# Reshaping a nanobody against the UPF0235 protein CLIBASIA_00580

A leucine in one of the target's loops lies where the nanobody's CDR1 and CDR3 meet, with side chains from both gathered around it. The target is the UPF0235 protein CLIBASIA_00580 from Liberibacter asiaticus. Every structure and effect described here is a computed prediction, and none has been checked by experiment.

Target sequence: MCNVIVRLIPNAKKSGIASLEIPKDTSDTIHMKIKVTATPQKGKANKAMLAMLAKKLALSKSSLRMLSKQSSPLKIIYIDKDCKEITELLQNNDSLTL

Starting nanobody: QVQLQESGGGLVQAGGSLRLSCAASGRFFKVPIMGWYRQAPGKERELVATIISKSYTEYADSVRGRFTIARDNAKNTVYLQMNSLNPEDTAVYYCNAIVLYPSSGDPYDYWGQGTQVTVSS

This is the structural model for those sequences.
Amino acid sequence: MCNVIVRLIPNAKKSGIASLEIPKDTSDTIHMKIKVTATPQKGKANKAMLAMLAKKLALSKSSLRMLSKQSSPLKIIYIDKDCKEITELLQNNDSLTL
Amino acid sequence: QVQLQESGGGLVQAGGSLRLSCAASGRFFKVPIMGWYRQAPGKERELVATIISKSYTEYADSVRGRFTIARDNAKNTVYLQMNSLNPEDTAVYYCNAIVLYPSSGDPYDYWGQGTQVTVSS
Repeated sequence: MCNVIVRLIPNAKKSGIASLEIPKDTSDTIHMKIKVTATPQKGKANKAMLAMLAKKLALSKSSLRMLSKQSSPLKIIYIDKDCKEITELLQNNDSLTL
Repeated sequence: QVQLQESGGGLVQAGGSLRLSCAASGRFFKVPIMGWYRQAPGKERELVATIISKSYTEYADSVRGRFTIARDNAKNTVYLQMNSLNPEDTAVYYCNAIVLYPSSGDPYDYWGQGTQVTVSS
């Protein structure tokens, strides 16, 4: 399992994962900066983030569970896949496309 | 269902310390987030501290450096060590937990009943 902590940037020119960091002091969290073209209103940016991440990981949307409140500045996504597998998938596939 | 049981509140002199505990019990799969909120009379409830899994923590600016959140994942218990207390820390402190069940896609948000902390000058 992995808790993905996201800084979400709405209204971007192009969507994608801008950065990926792996904290040295834990194996169950990763940090991402994610850009989406969607606006921040009415959860549109959150929905676009989840859809893009599910596609890049080849997971169903139901495999990603947003744990943070919709209005929270800190976005926390639970994924039932190890953080190491997630980072290897994203790094090996060059999915950091900005 | 999950039940949250707080303990450790009470009356303490300014400059003193208290340690709050909150245990989550019931049938659940995972508890990825636990935290503490507080509400003083006539004020809105505010975040004090939150912990994600074992190590990712956030603190309100007013308590940073004085309070420490920690958890025991095996017991689903969260602790708040409160040092250098001042009268402005007087409030009802609420435990919070975000819970995931295997059969549900949505997380569940649970709250304790609260424990009073009173700091005398």

Numbering runs sequentially along each chain and follows no antibody scheme. That leucine is the target's Leu67, initially met by the binder's Pro32, Ile33, Leu100 and Pro107. In CDR2, Ile52 and Tyr56 cover a neighbouring patch that includes the target's Ile5, Leu74 and Ile76. Each mutant is made from, and compared with, the best design so far, called the working design.

1. How do K30R, L100V and G105F together change predicted affinity? They probably raise it, and this mutant becomes the working design. In CDR3, Gly105 only grazes the target's Arg65, whereas Phe105 lies against Met1, Ser63 through Arg65 and Tyr78 through Asp80, with a backbone hydrogen bond to Arg65. Val100 keeps the target's Tyr78 but gives up Leu67, and Arg30 in CDR1 reaches Met1. Burial of the new ring is a plausible cause, though no swap is isolated.

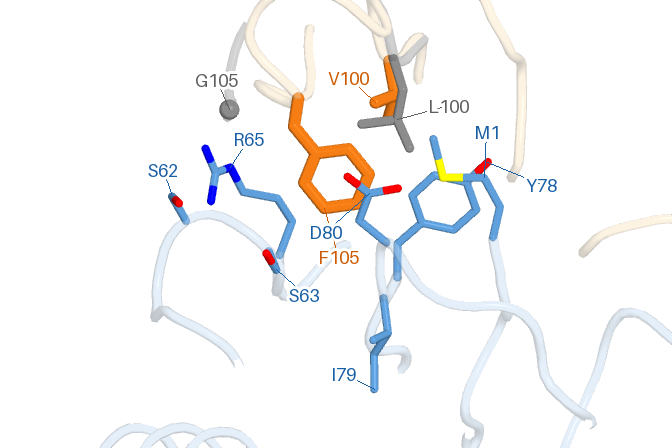
G105F and L100V near the target's Met1, Arg65 and Tyr78, with old side chains gray, new ones orange and target residues blue. These views use one predicted model apiece and draw its polar contacts as dashes; some don't hold up in repeat predictions, and the text doesn't count them.

2. True or false: I52L with Y56F makes the nanobody a weaker predicted binder? True, far weaker. In the working design's CDR2, Ile52 rests on the target's Asn3 and Ile76, and Tyr56 on Ile5, His31 and Leu74. The swaps merely move a branch and remove a hydroxyl, yet the mutant cannot be placed reliably on the target.

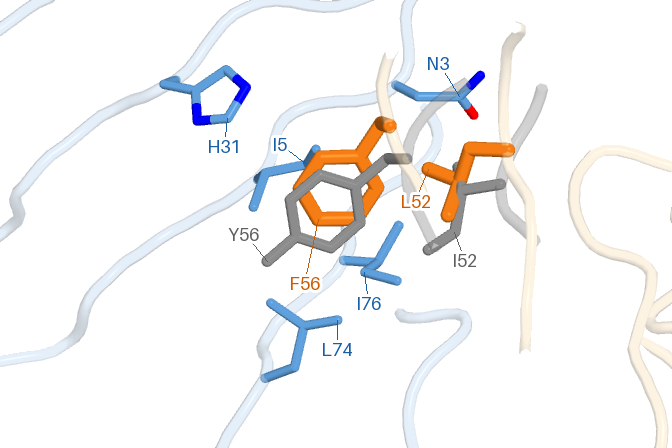
I52L and Y56F beside the target's Asn3, Ile5, His31, Leu74 and Ile76.

3. Does I52L alone compromise modelled recognition of the target? Yes, severely. The fit against the target's Asn3 and Ile76 gives way to an uncertain docking. Leucine matches isoleucine in size but branches farther from the backbone, so shape seems to matter here. This swap could account for the previous result, leaving Y56F unjudged.

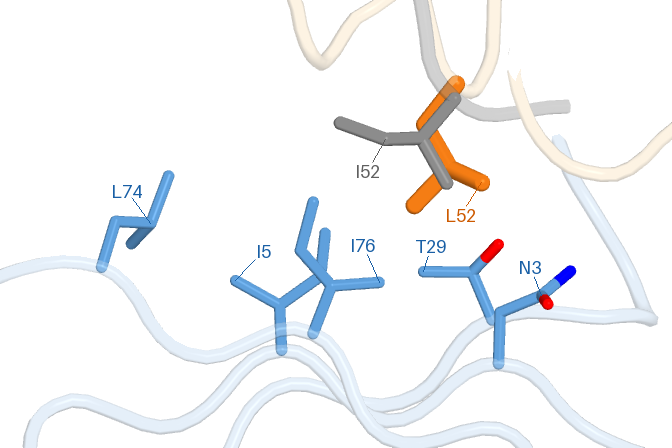
I52L among the target's Asn3, Ile5, Thr29, Leu74 and Ile76.

4. P32L with V100L would be expected to impair recognition: true? True, and by a wide margin. Pro32 in CDR1 touches the target's Leu67 and Tyr78, Val100 also meets Tyr78, and the mutant has no dependable binding geometry. Since the starting design docks with Leu100, suspicion leans toward the loss of proline, which may hold CDR1 in shape.

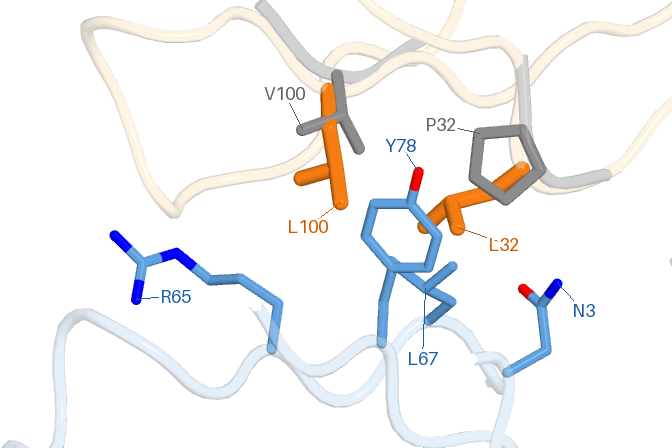
P32L and V100L near the target's Arg65, Leu67 and Tyr78.

5. Which word fits the predicted binding of the F105Y mutant, stronger or weaker? Neither; it is about equal, and Phe105 stays. Tyr105 leaves the target's Met1, Ser63 and Tyr78 through Asp80, lying against Ser62, Leu64 and Arg65 and hydrogen bonding to the Leu64 backbone. The binder's Asp106 loses its salt bridge to Arg65, while its Arg30 gains a hydrogen bond to Tyr78. Gains and losses may cancel.

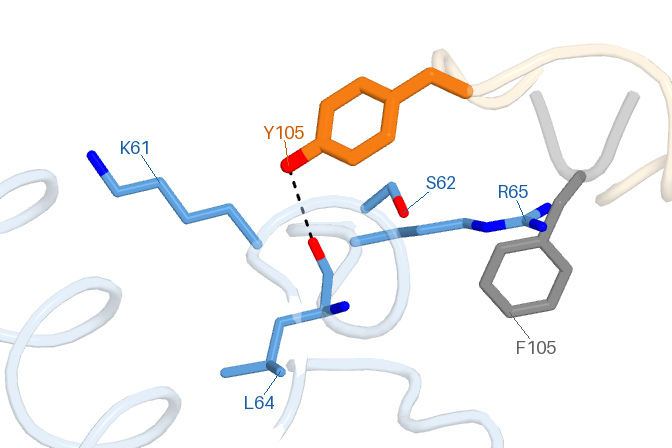
F105Y beside the target's Lys61, Ser62, Leu64 and Arg65.

6. What do R30G and S53Q do to computed affinity? They probably lower it sharply. Arg30 leans on the target's Met1 and Ser53 in CDR2 hydrogen bonds to Asp28, but no convincing complex emerges after the swaps. Glycine may loosen CDR1, or glutamine may be too long for serine's place.

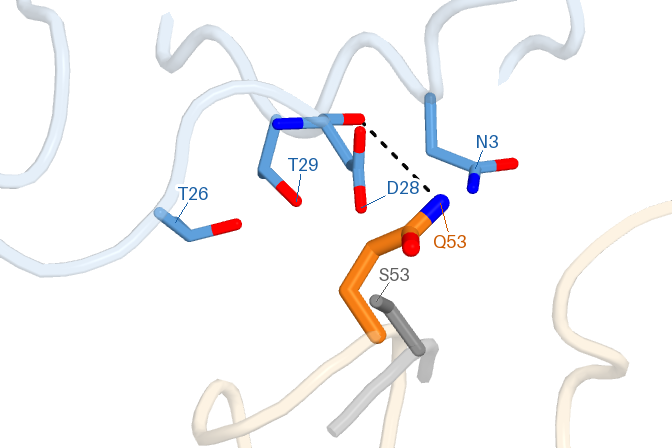
S53Q near the target's Asn3, Thr26, Asp28 and Thr29.

7. True or false: I33W weakens predicted binding? True, greatly. Ile33 in CDR1 sits against the target's Leu67 and Ile76, and with tryptophan there the nanobody finds no settled position. Both side chains are hydrophobic, so the likely trouble is too much bulk in a close-fitting spot.

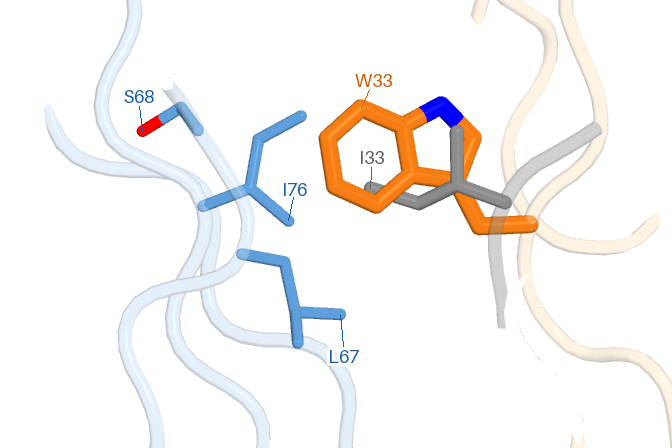
I33W beside the target's Leu67, Ser68 and Ile76.

8. Is V100T predicted to compromise recognition? Yes, badly. Val100 in CDR3 rests on the target's Tyr78, whereas the mutant's placement is uncertain. Threonine has nearly the same shape, with a hydroxyl replacing a methyl, which suggests that this position needs a nonpolar surface.

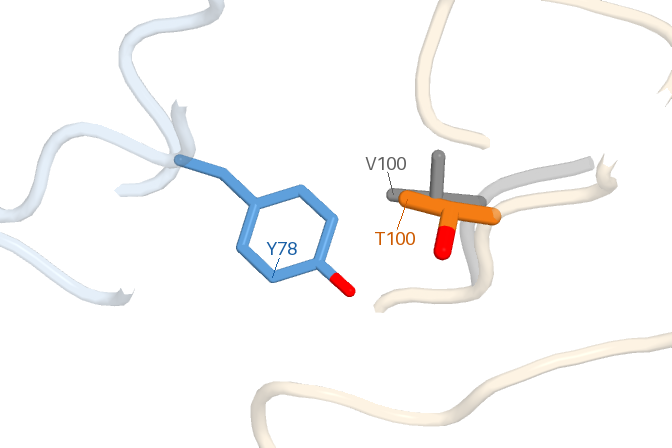
V100T next to the target's Tyr78.

9. Is it true that P32F with S53T would impair modelled recognition? It is, and the loss is large. Neither the Pro32 contact with the target's Leu67 and Tyr78 nor the Ser53 hydrogen bond to Asp28 has a trustworthy counterpart in the mutant. Both swaps add bulk, and either could be responsible.

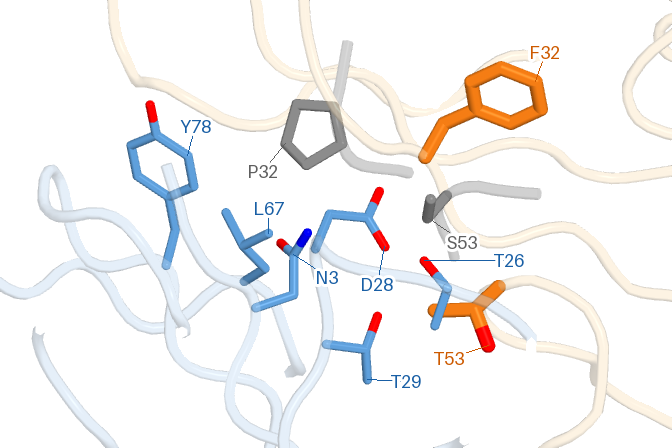
P32F and S53T with the target's Thr26, Asp28, Leu67 and Tyr78.

10. Stronger or weaker: which describes expected binding with P32L, E58M and F105W? Weaker, by far. The swaps alter Pro32 on the target's Leu67 and Tyr78, Glu58 of CDR2 on Leu74, and Phe105 on the patch around Arg65. No reliable docking remains to separate their effects, though every mutant so far that replaces Pro32 fares similarly.

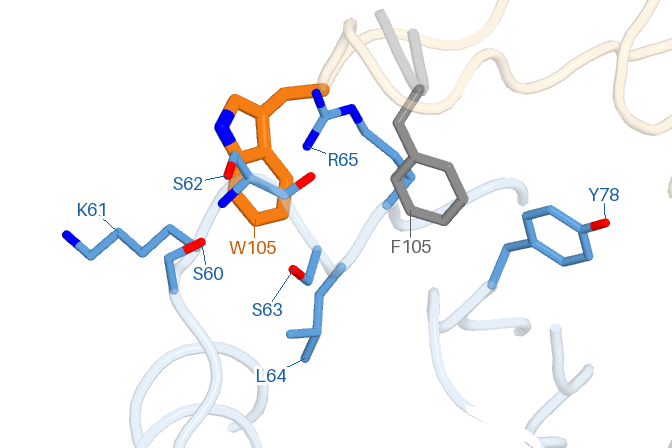
F105W near the target's Ser62, Ser63, Leu64, Arg65 and Tyr78.

11. How does predicted affinity respond to S53A and Y56M? It probably falls steeply. Alanine lacks the hydroxyl that Ser53 offers the target's Asp28, and methionine lacks the flat ring that Tyr56 lays on Ile5, His31 and Leu74. Either loss might explain why the mutant has no well-defined place on the target.

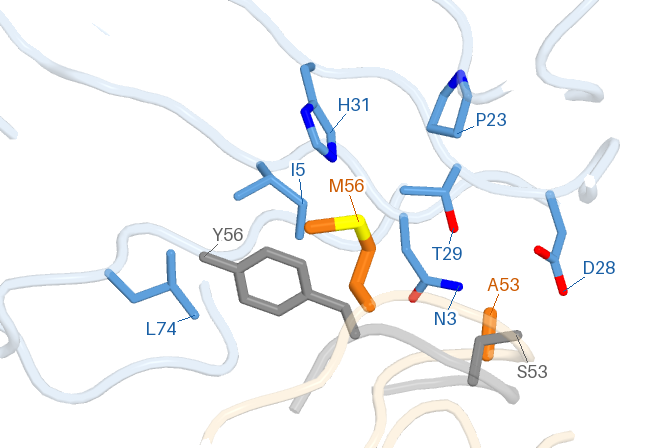
S53A and Y56M beside the target's Ile5, Asp28, His31 and Leu74.

12. True or false: I52V with F105L gives a weaker predicted binder? False; binding barely shifts, and the working design stands. Val52 keeps isoleucine's contacts with the target's Asn3 and Ile76. Leu105 trades the ring's broad footprint for Ser62 alone, and the target's Arg65 loses the binder's Asp106 and Pro107 while gaining Val100. An even result can mean harmless swaps or opposing ones.

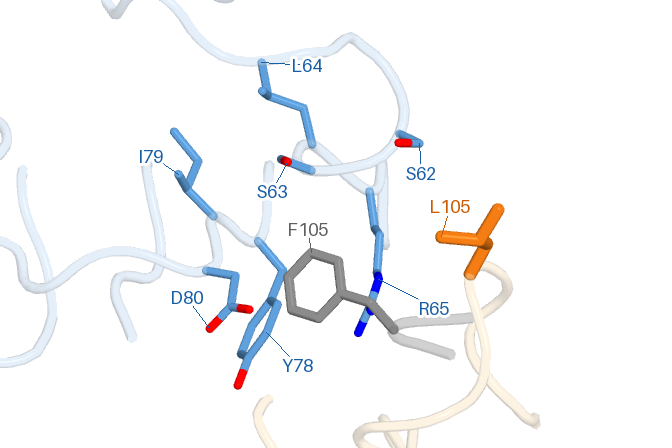
F105L with the target's Ser62, Arg65, Tyr78 and Asp80.

13. Does I52V by itself compromise computed recognition? No, recognition improves, and Val52 joins the working design. It touches the target's Ile5 as well as Asn3 and Ile76. Valine shares the branch near the backbone that isoleucine has and leucine lacks, and its smaller size may let it seat better. By inference, F105L cancels this gain in the previous mutant.

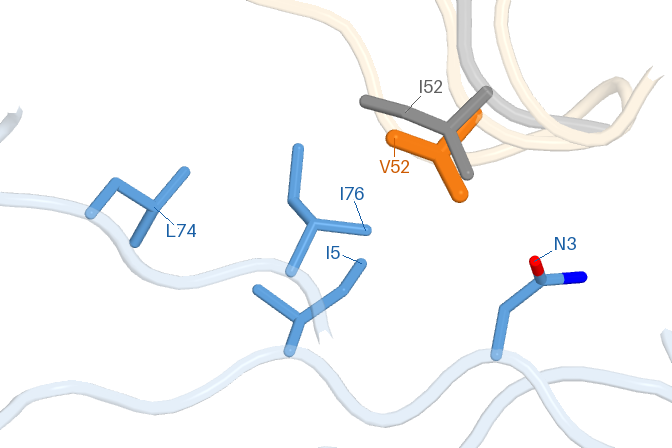
I52V among the target's Asn3, Ile5, Leu74 and Ile76.

14. S104T with F105L would be predicted to impair recognition: true? True, recognition suffers. In CDR3, Ser104 brushes the target's Arg65, while Thr104 makes no lasting contact. Leu105 keeps Ser63, Arg65, Tyr78 and Asp80 but loses Met1, Leu64, Ile79 and the backbone hydrogen bond. Leucine again looks a poorer fit than phenylalanine, although threonine may share the blame.

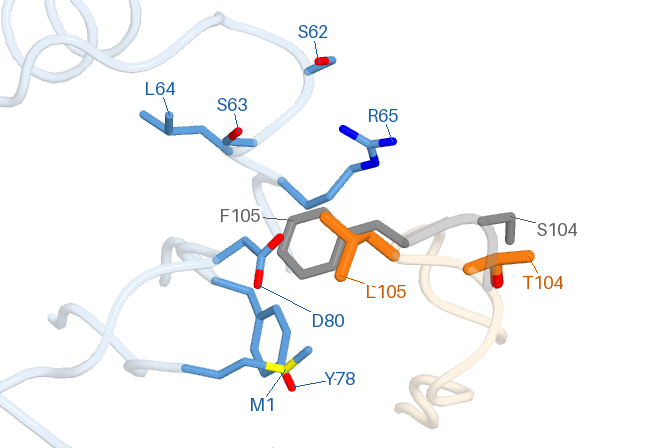
S104T and F105L near the target's Met1, Ser63, Arg65, Tyr78 and Asp80.

15. Is modelled binding stronger or weaker with R30N and I33V? Stronger, and both CDR1 swaps are carried forward. Asn30 gives up arginine's contact with the target's Met1 and just skims Tyr78, while Val33 keeps Leu67 and Ile76. These contacts do not explain the gain, though a cramped site at position 33 would fit both this result and the tryptophan one.

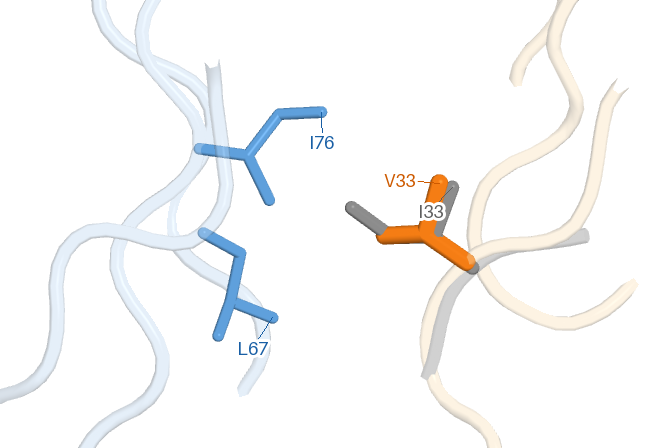
I33V beside the target's Leu67 and Ile76.

16. How do N30R and S104T change expected affinity? They probably leave it unchanged, and neither is kept. Arg30 returns to the target's Met1, and Thr104, like serine, only lightly meets Arg65. Unless the swaps offset each other, both positions tolerate these changes, which points to I33V as the likelier source of the preceding gain.

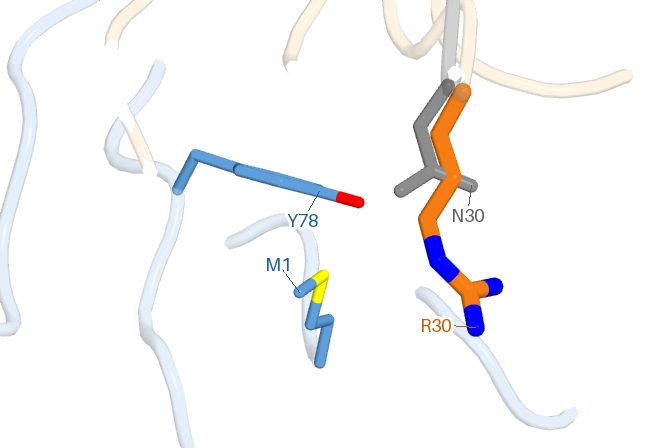
N30R near the target's Met1 and Tyr78.

17. True or false: P102I with D106E weakens predicted binding? False, it strengthens it, and both CDR3 swaps enter the working design. Neither proline nor isoleucine at position 102 holds a steady contact with the target, and Glu106 keeps aspartate's salt bridge to the target's Arg65. The longer acid may reach more comfortably, or the loop may relax without proline, but the contacts do not settle the cause.

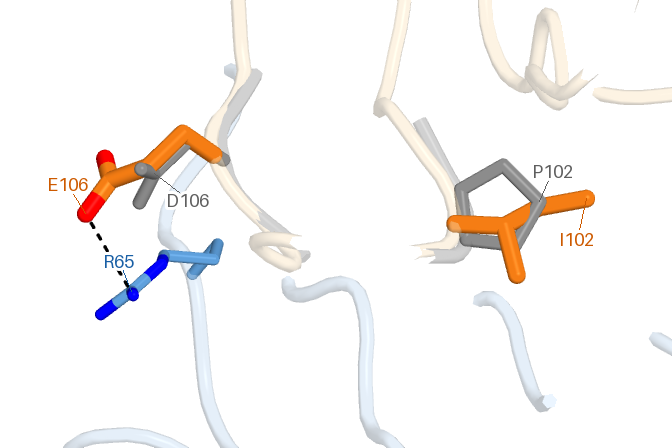
P102I and D106E with the target's Arg65.

18. Do F105G and E106D compromise modelled recognition? Yes, heavily. Both the backbone hydrogen bond and the salt bridge to the target's Arg65 survive, but glycine loses all of the ring's packing, including that on Met1, Leu64 and Tyr78. The polar links apparently cannot stand in for that buried surface, though shortening the acid may also contribute.

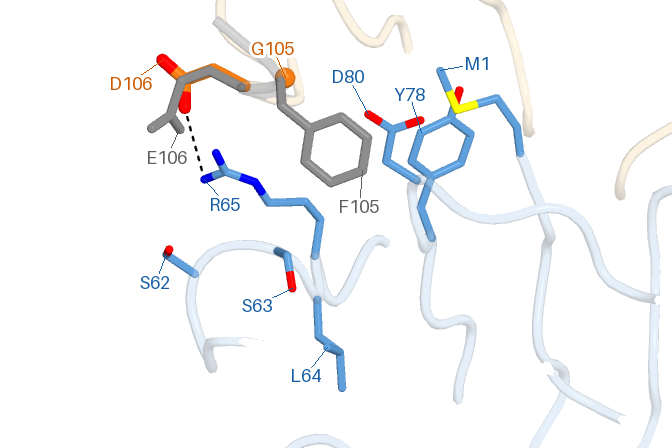
F105G and E106D beside the target's Met1, Leu64, Arg65 and Tyr78.

19. Is it true that T50L, S55V and F105H would impair predicted recognition? Yes, to a large degree. In CDR2, Leu50 loses threonine's faint contact with the target's Leu74, while Val55 stays on Thr26 as serine does. The more polar His105 touches only Ser62, and the binder's Glu106 and Pro107 part from Arg65. New links from the binder's Val100 and Ser104 to Arg65, and from its Asp109 to Lys69, apparently do not compensate. Histidine is a plausible culprit but is not tested alone.

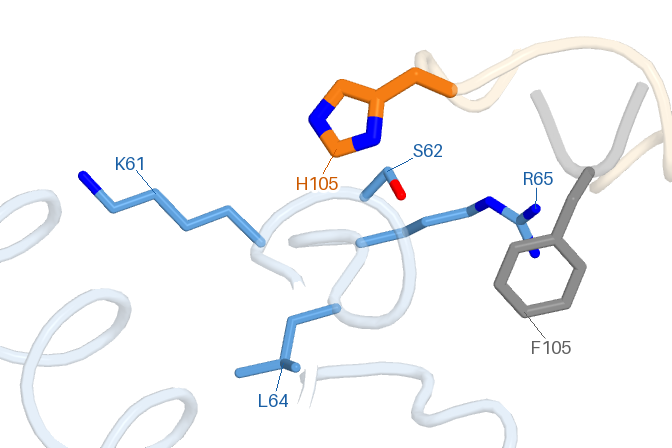
F105H near the target's Lys61, Ser62, Leu64 and Arg65.

The best design overall is mutant 17, which differs from the start by K30N, I33V, I52V, L100V, P102I, G105F and D106E. It is predicted to bind far better than the starting nanobody, with moderate confidence in the modelled interface.

Final nanobody: QVQLQESGGGLVQAGGSLRLSCAASGRFFNVPVMGWYRQAPGKERELVATIVSKSYTEYADSVRGRFTIARDNAKNTVYLQMNSLNPEDTAVYYCNAIVVYISSFEPYDYWGQGTQVTVSS

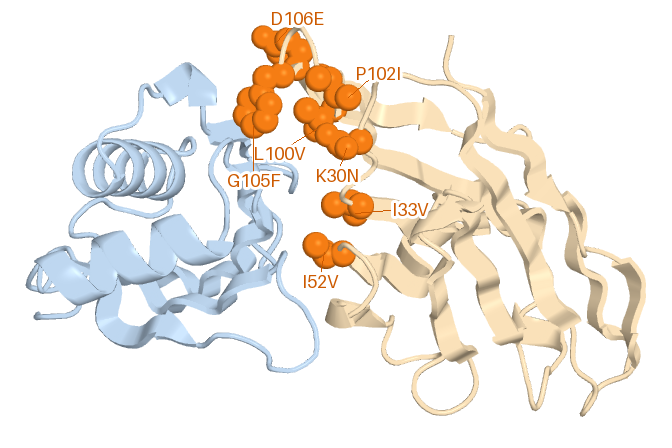
The whole final complex, with the target pale blue, the binder pale orange and side chains that differ from the start as orange spheres.

In CDR3, the predictions favor a phenyl ring at binder position 105, spread over the target's surface around Arg65 and Tyr78. Tyrosine does about as well as phenylalanine, while leucine, histidine and glycine look poorer, though each is tried only alongside other swaps. Next door, the favored design has Glu106 pairing with Arg65 and a nonpolar Val100 on Tyr78.

Over the target's Leu67, Ile76 and Ile5, the predictions favor compact hydrophobic side chains: valine at binder positions 33 and 52, with Pro32 retained. Ser53, bonded to the target's Asp28, and Tyr56, lying on Ile5, His31 and Leu74, also seem best kept, although the evidence for these and for Pro32 comes from combined swaps. Positions 30 and 104 appear more forgiving. The clearest things to avoid are a bulky ring at 33, leucine's branching at 52 and a hydroxyl at 100.